# Exploring a minibinder for ApaG

The target is the Co2+/Mg2+ efflux protein ApaG from Planctomycetota.

Target sequence: MQSSPPASSRRPACRGSESTSNGFRIAVFPTYLPDHSDPEARQFIFGYRIRIANESQITAQLLLRHWTIVDAHGRGNEVQGEGVVGQQPILRPGQSFEYSSFCPLPTAWGTMEGHYVFQREGDESIFEVPIARFYLVAPTETN

Starting minibinder, 65 residues: MSKEQQLKIALSIFEDMYEEVKKKNGNDPEKLEKFVKNYEKVIEKFKKTDATMIDIEFELPEEEQ

Here is the predicted structure of the unmutated complex.
Amino acid sequence: MQSSPPASSRRPACRGSESTSNGFRIAVFPTYLPDHSDPEARQFIFGYRIRIANESQITAQLLLRHWTIVDAHGRGNEVQGEGVVGQQPILRPGQSFEYSSFCPLPTAWGTMEGHYVFQREGDESIFEVPIARFYLVAPTETN
Amino acid sequence: MSKEQQLKIALSIFEDMYEEVKKKNGNDPEKLEKFVKNYEKVIEKFKKTDATMIDIEFELPEEEQ
């Protein structure tokens, strides 16, 4: 009988992401929400907080968001929408915008990734800012 | 998941987040009111459309001063 496998006793957990493109940094902080989930009903609810930081010298307006969501069975879903939080925030140099949302999955884990579409002030050019893949993971072990 | 179930979950999450915002911001009434107002706006839009739960988003008070 093995006495102590300490490295293997760590709980699986969500894994956030961070990336920068065009001087815009997107950081995502996911978490599993056990009090809002029902595993017996295959209902796994995950929260995620996103910080969008303009580290560039330009001002730009967030126009659109795009998400690709994949569950543990590889089934994908895409979500597109105007803005975030019912807004199209304008971010000046050094400004940030922070919001949270939640994602239901029918499986104990999955992934999300996507991008925002921004429009630069002045010349009105359009550019995309990637949201690097992050991982939604519910604990599978109960003591 | 039905829209009614999604709204129930969204409300439950909102209540948890409201308490977190209250704790973090020392019961600042302006920040709390903005948070509630934003939630109400988002929920109203969700009810009127075919949006999914991912479209229910909560603006967090600014911390970058």

All structures and binding outcomes here are computed predictions, not laboratory measurements.

## Candidate 1

How does a binder with Met53→Ala and Ile54→His compare with the start? In a binder loop, Met53 rests on target Phe102 and Pro104, and Ile54 on target Ile69, Val79 and Cys103.

It is predicted to outperform the start, and both substitutions carry forward. Ala53 keeps methionine's partners and adds a backbone hydrogen bond to target Ser101. His54 retains isoleucine's packing, reaches target Met112 and hydrogen-bonds to target Tyr48. Histidine plausibly suits a greasy pocket containing a polar partner.

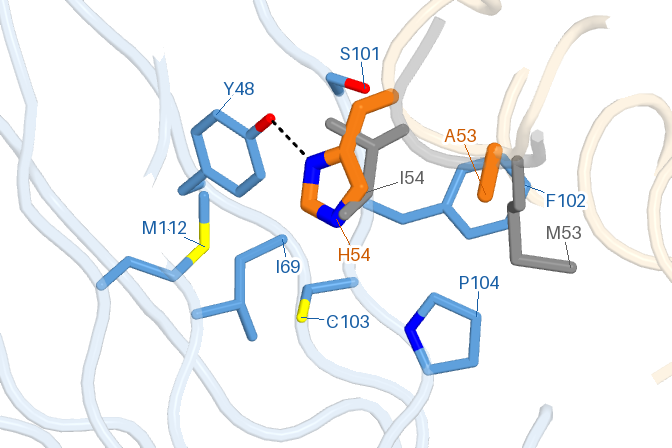
Ile54→His and Met53→Ala near target Tyr48 and Phe102, with old side chains gray, new ones orange and target residues blue. The close-ups each come from a single predicted structure, whose polar contacts are dashed; some don't hold up in repeat predictions, and the text doesn't count them.

## Candidate 2

Do Lys45→Tyr and Glu57→Ile strengthen binding? Lys45, in the binder's second helix, has no lasting target contact. Loop residue Glu57 forms a salt bridge with target Arg65 and lies against target Val84, Val85 and Tyr99.

Yes, predicted binding strengthens, and both are kept. Tyr45 meets target Val85, while Ile57 keeps glutamate's packing without its polar bonds. This hydrophobic patch may prefer an uncharged neighbor.

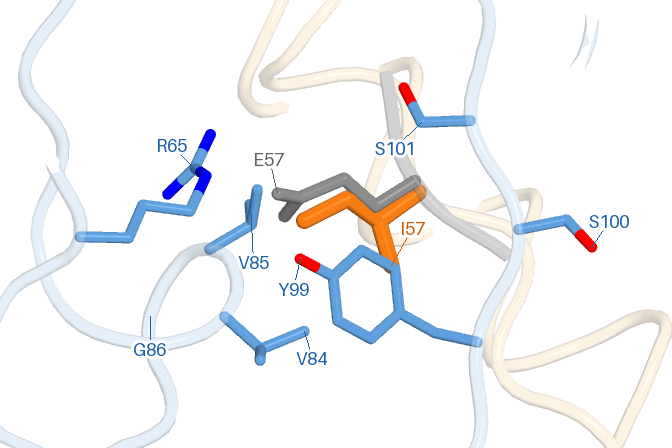
Glu57→Ile beside target Arg65, Val84, Val85 and Tyr99.

## Candidate 3

Is binding preserved, improved or reduced after Val42→Ser and Glu59→Val? Second-helix Val42 touches target Val85, and loop residue Glu59 touches target Phe97.

Modelled binding improves, making this the best design so far. Both contacts persist, and binder Asn38 gains a hydrogen bond to target Gln87, although binder Met17 and Leu60 lose contacts. Removing a charge beside the aromatic ring may help.

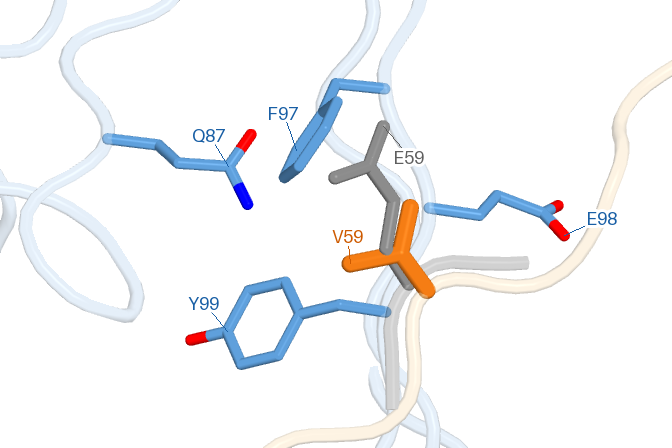
Glu59→Val near target Gln87 and Phe97.

## Candidate 4

Are Ile13→Met and Ala53→Met likely to raise or lower affinity? First-helix Ile13 sits against target Leu33, His36 and Phe102; Ala53 contacts target Ser101, Phe102 and Pro104.

Affinity is expected to fall sharply, so neither stays. Met13 loses target His36, and Met53 loses the backbone bond to target Ser101. Long, flexible side chains may fit these spots poorly.

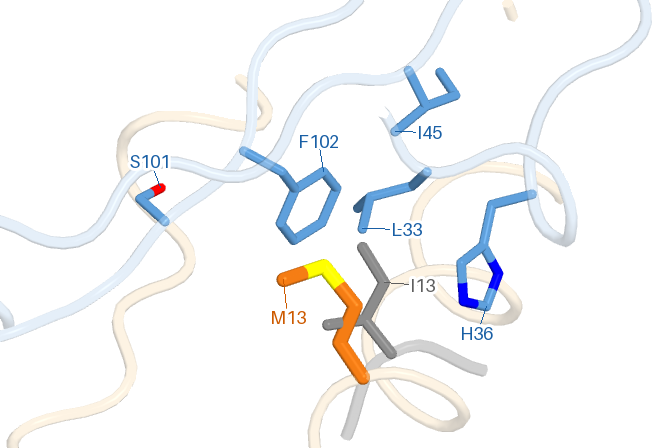
Ile13→Met among target Leu33, His36 and Phe102.

## Candidate 5

How does Ala53→Met with Val59→Lys compare with the best design so far? Ala53 nestles against target Phe102 and Pro104, and Val59 against target Phe97.

Its predicted affinity falls far short, and it is dropped. Both new residues keep the old partners, so the contacts do not explain the loss.

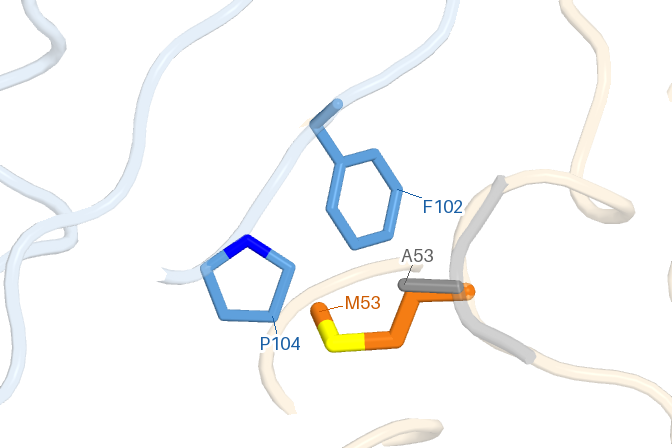
Ala53→Met against target Phe102 and Pro104.

## Candidate 6

Do the loop substitutions Thr52→Trp and Phe58→Leu tighten binding? Thr52 grazes target Val79. Phe58 lies over target Ser100 and Ser101, bonding backbone to backbone with the former.

No, computed binding is much weaker. Trp52 settles on target Val79, but binder His54 loses target Trp67. Leu58 keeps the backbone bond without the packing, suggesting that a flat ring covers this strand better.

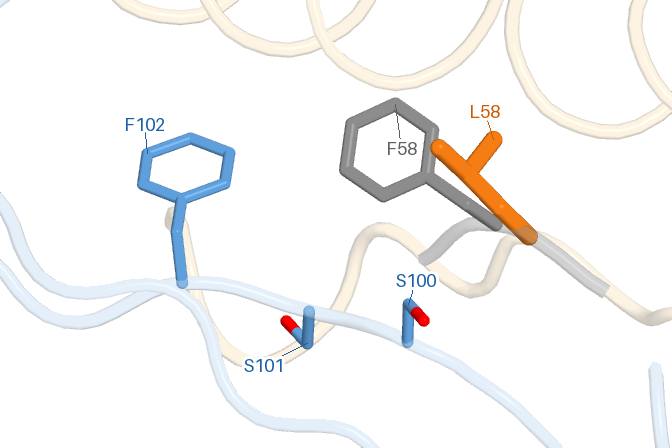
Phe58→Leu over target Ser100, Ser101 and Phe102.

## Candidate 7

Does binding hold, rise or fall with Tyr45→Asp and Val59→Asp? Tyr45 now just brushes target Glu82, while Val59 leans on target Phe97.

It falls steeply in the prediction. Neither aspartate keeps a stable contact, and binder Asn38 loses its bond to target Gln87. Negative charges probably sit poorly beside an acidic residue and an aromatic ring.

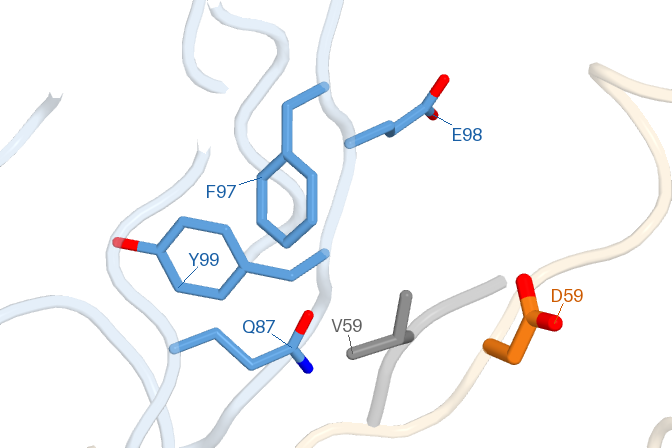
Val59→Asp near target Gln87, Phe97 and Glu98.

## Candidate 8

Would the binder gain or lose affinity with Asp16→Ala and Phe58→Asn? First-helix Asp16 hydrogen-bonds to target His36, and Phe58 pairs with the target strand at Ser100.

A large loss is predicted. Neither replacement engages the target consistently, and even the backbone pairing at binder position 58 disappears. The ring may help hold that backbone in place.

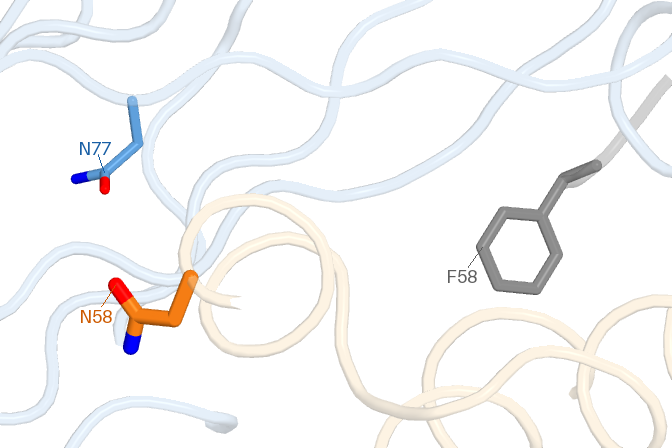
Phe58→Asn near target Asn77, with the old binder laid onto the new pose.

## Candidate 9

How does Asp16→Tyr with His54→Phe measure up to the best design so far? Asp16 bonds to target His36, while His54 occupies the target pocket around Tyr48 and Trp67.

It falls short in predicted affinity. Tyr16 finds no regular partner. Phe54 keeps much of the hydrophobic packing but loses target Tyr48 and Trp67, perhaps because its ring lacks histidine's hydrogen-bonding nitrogens.

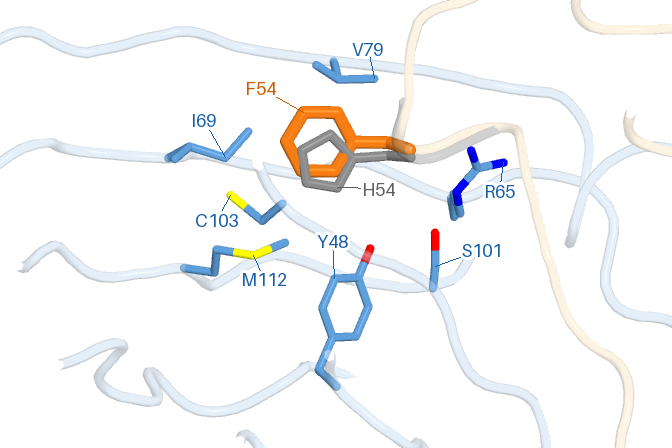
His54→Phe among target Tyr48, Ile69, Val79 and Met112.

## Candidate 10

Is binding stronger with His54→Ala and Phe58→Leu? His54 fills the pocket beside target Tyr48, and Phe58 covers target Ser100 and Ser101.

No, it is predicted to be far weaker. The binder cannot be placed reliably, so its new contacts are unknown. Shrinking both rings may remove too much anchoring surface.

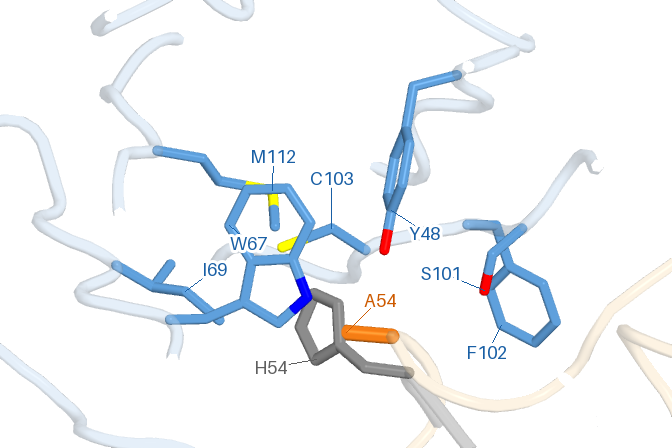
His54→Ala with target Tyr48, Trp67 and Ile69.

## Candidate 11

Do Ala53→Tyr and Phe58→Gln preserve, improve or reduce binding? Ala53 makes a backbone bond to target Ser101, which Phe58 covers along with target Ser100.

They greatly reduce modelled binding. Tyr53 spreads across target Phe102, Cys103 and Pro104 but loses its bond, while Gln58 retains only backbone pairing. Added bulk at one position apparently cannot replace the lost interactions.

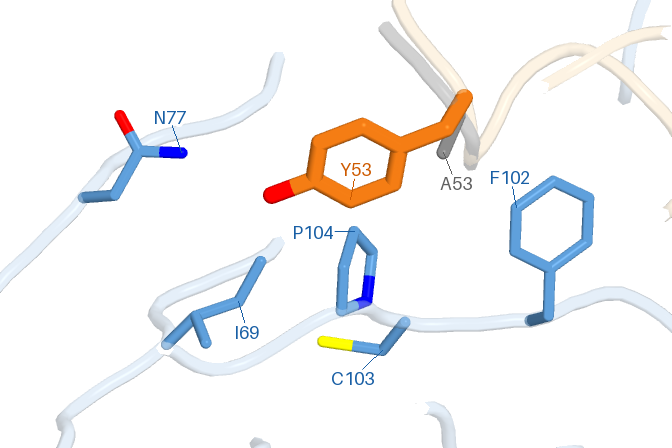
Ala53→Tyr beside target Phe102, Cys103 and Pro104.

## Candidate 12

Should affinity rise or fall with Met1→Glu and His54→Trp? The binder's N-terminal Met1 touches target Gln43 and Pro104; His54 hydrogen-bonds to target Tyr48.

It is expected to fall a long way. Glu1 only skims target Gln43. Trp54 still occupies the pocket but loses histidine's hydrogen bonds, hinting that filling the space is not enough.

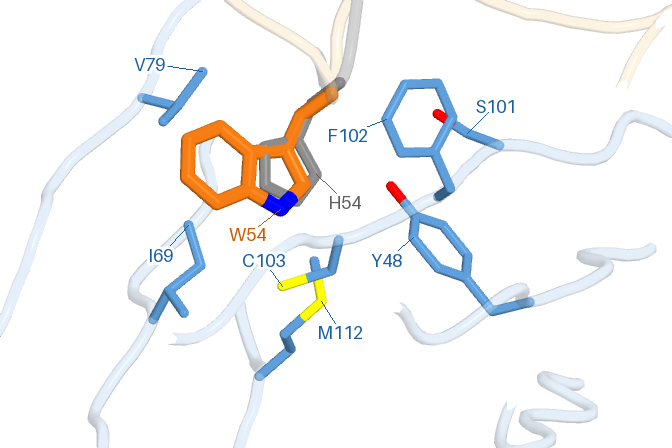
His54→Trp among target Tyr48, Ile69, Val79 and Cys103.

## Candidate 13

Where does Ala10→Leu with Asp16→Glu stand against the best design so far? On the first helix, Ala10 meets target Phe102 and Asp16 bonds to target His36.

Its computed affinity trails far behind. Leu10 still touches target Phe102, but Glu16 and binder Ile13 both lose target His36, which now meets binder Ile9. The longer side chains may shift the helix.

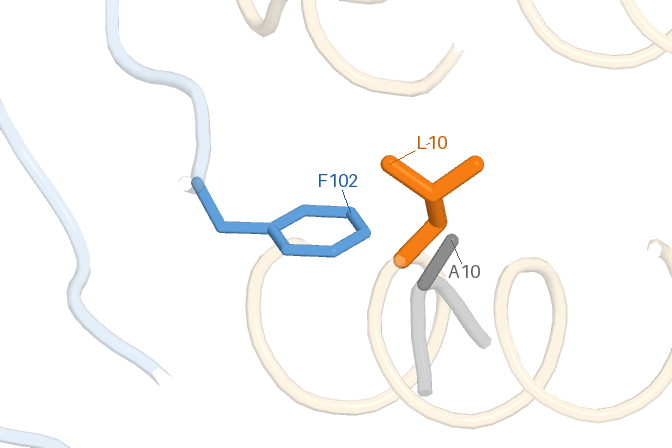
Ala10→Leu against target Phe102.

## Candidate 14

Do Tyr18→Leu and Ala51→Gly strengthen binding? Neither first-helix Tyr18 nor loop residue Ala51 makes sustained contact with the target.

Yes, predicted binding is stronger, and both carry forward. Neither new residue engages the target, although binder Phe58 gains contact with target Phe102. The contacts leave the cause unclear; glycine's flexibility might help the loop settle.

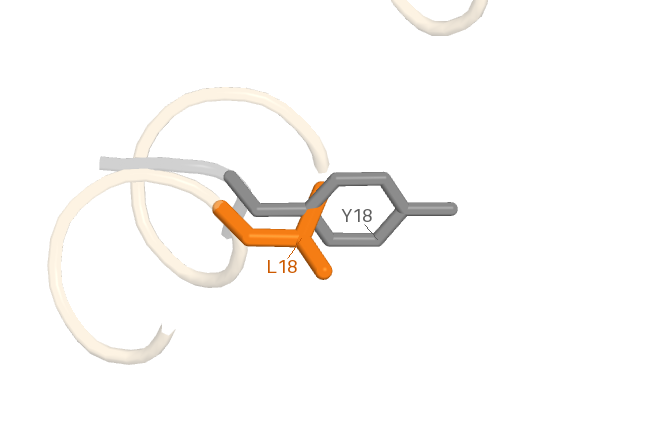
Tyr18→Leu, with no target residue close enough to draw.

## Candidate 15

Is binding maintained, increased or decreased by Ala53→Tyr and Glu64→Lys? Ala53 contacts target Ser101, Phe102 and Pro104, while Glu64, in the binder's tail, has no fixed partner.

Predicted binding decreases sharply. Lys64 remains free, but Tyr53 moves to target Gln80 and Gly81, and binder His54 loses target Tyr48. The large ring seems to displace the loop.

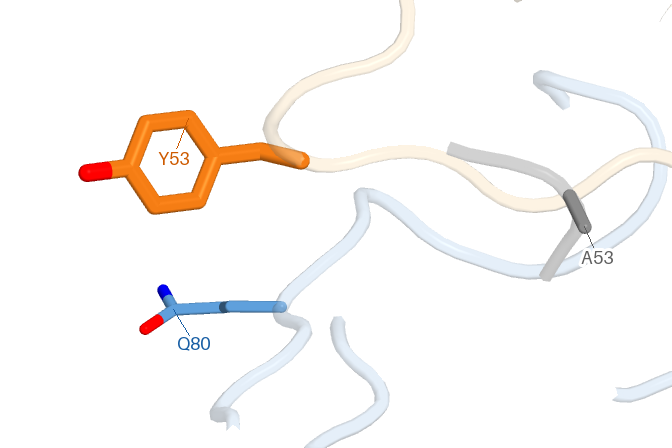
Ala53→Tyr near target Gln80, with the old binder laid onto the new pose.

## Candidate 16

Is affinity likely to be gained or lost with Ala53→Met and Phe58→Leu? Ala53 rests on target Phe102 and Pro104, and Phe58 now spans target Ser100 through Phe102.

A heavy loss is expected. Met53 also reaches target Ile45, but Leu58 stops packing against the serines, and binder Ile9 and Ala10 lose target Phe102. Methionine may crowd the first helix here.

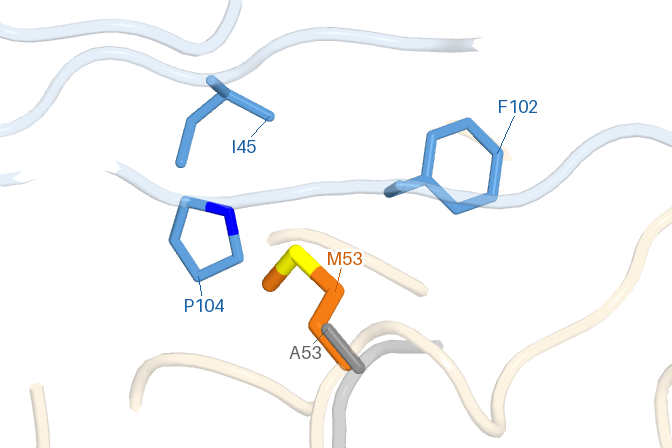
Ala53→Met among target Ile45, Phe102 and Pro104.

## Candidate 17

How does Met1→Leu with Val59→Glu compare with the best design so far? Met1 lies on target Gln43 and Pro104; Val59 now only brushes target Phe97, Glu98 and Tyr99.

It lags far behind in modelled affinity. Leu1 keeps methionine's partners and Glu59 touches target Phe97, so contacts offer little explanation. Burying part of a charge could be costly.

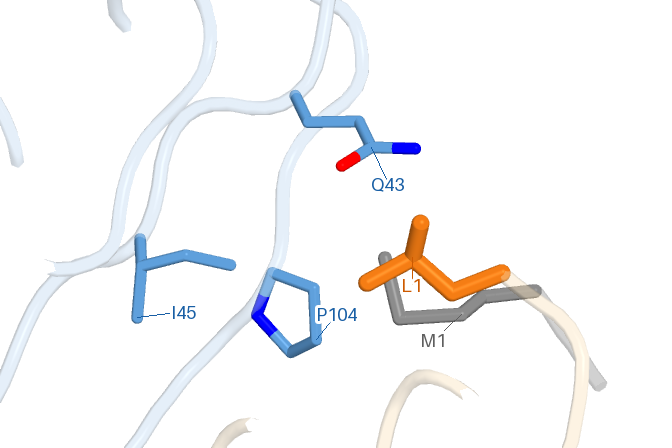
Met1→Leu near target Gln43, Ile45 and Pro104.

## Candidate 18

Do Ile9→Asn and Asn38→Met make binding tighter? First-helix Ile9 presses against target Ile45 and Phe102, while second-helix Asn38 lightly touches target Val85 and Gln87.

No, predicted binding is much weaker, with no dependable placement from which to read contacts. Putting polar asparagine against a hydrophobic patch is one plausible cause.

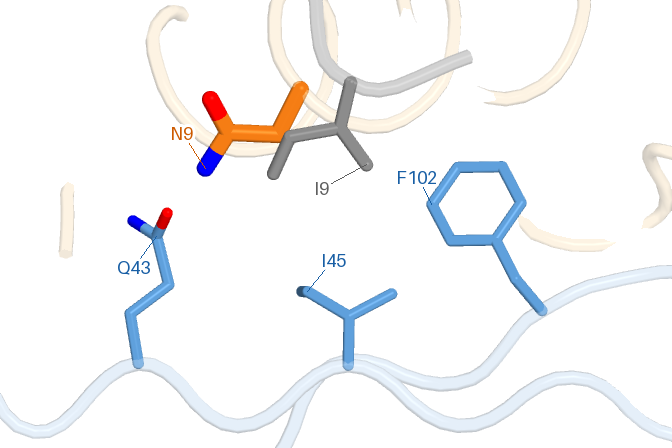
Ile9→Asn near target Ile45 and Phe102, with the variant laid onto the earlier design's pose.

## What ApaG wants from a binder

Candidate 14 is the overall best, predicted to bind far better than the start. It carries Tyr18→Leu, Val42→Ser, Lys45→Tyr, Ala51→Gly, Met53→Ala, Ile54→His, Glu57→Ile and Glu59→Val.

Final sequence: MSKEQQLKIALSIFEDMLEEVKKKNGNDPEKLEKFVKNYEKSIEYFKKTDGTAHDIIFVLPEEEQ

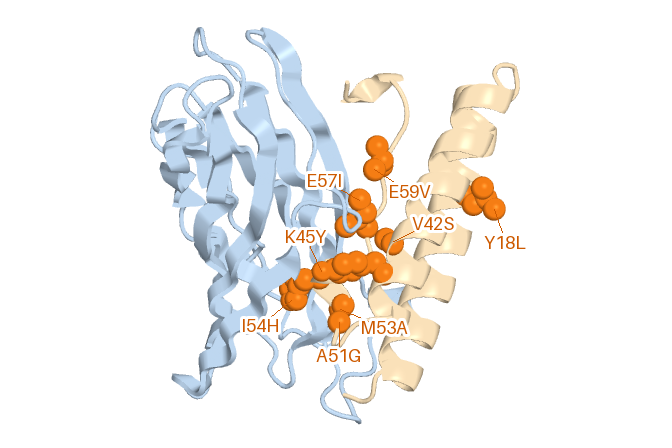
The final complex, with the target pale blue, the binder pale orange and side chains that differ from the start as orange spheres.

Because the substitutions come in pairs, individual preferences are inferences. The predictions favor an interface carried by binder residues 53 to 58, lying along the target's strands. They point to a small alanine at 53, a histidine at 54 that both packs and bonds to target Tyr48, a hydrophobic residue at 57 against target Val84, Val85 and Tyr99, and phenylalanine at 58. Between them, binder Asp55 pairs with target Arg65, and binder Ile56 meets target Phe102.

On the binder's first helix, the predictions favor isoleucines at 9 and 13 and a small residue at 10 around target Phe102, plus aspartate at 16 for target His36. They argue against bulk at binder position 53, either charge at 59, and replacing the rings at 54 or 58.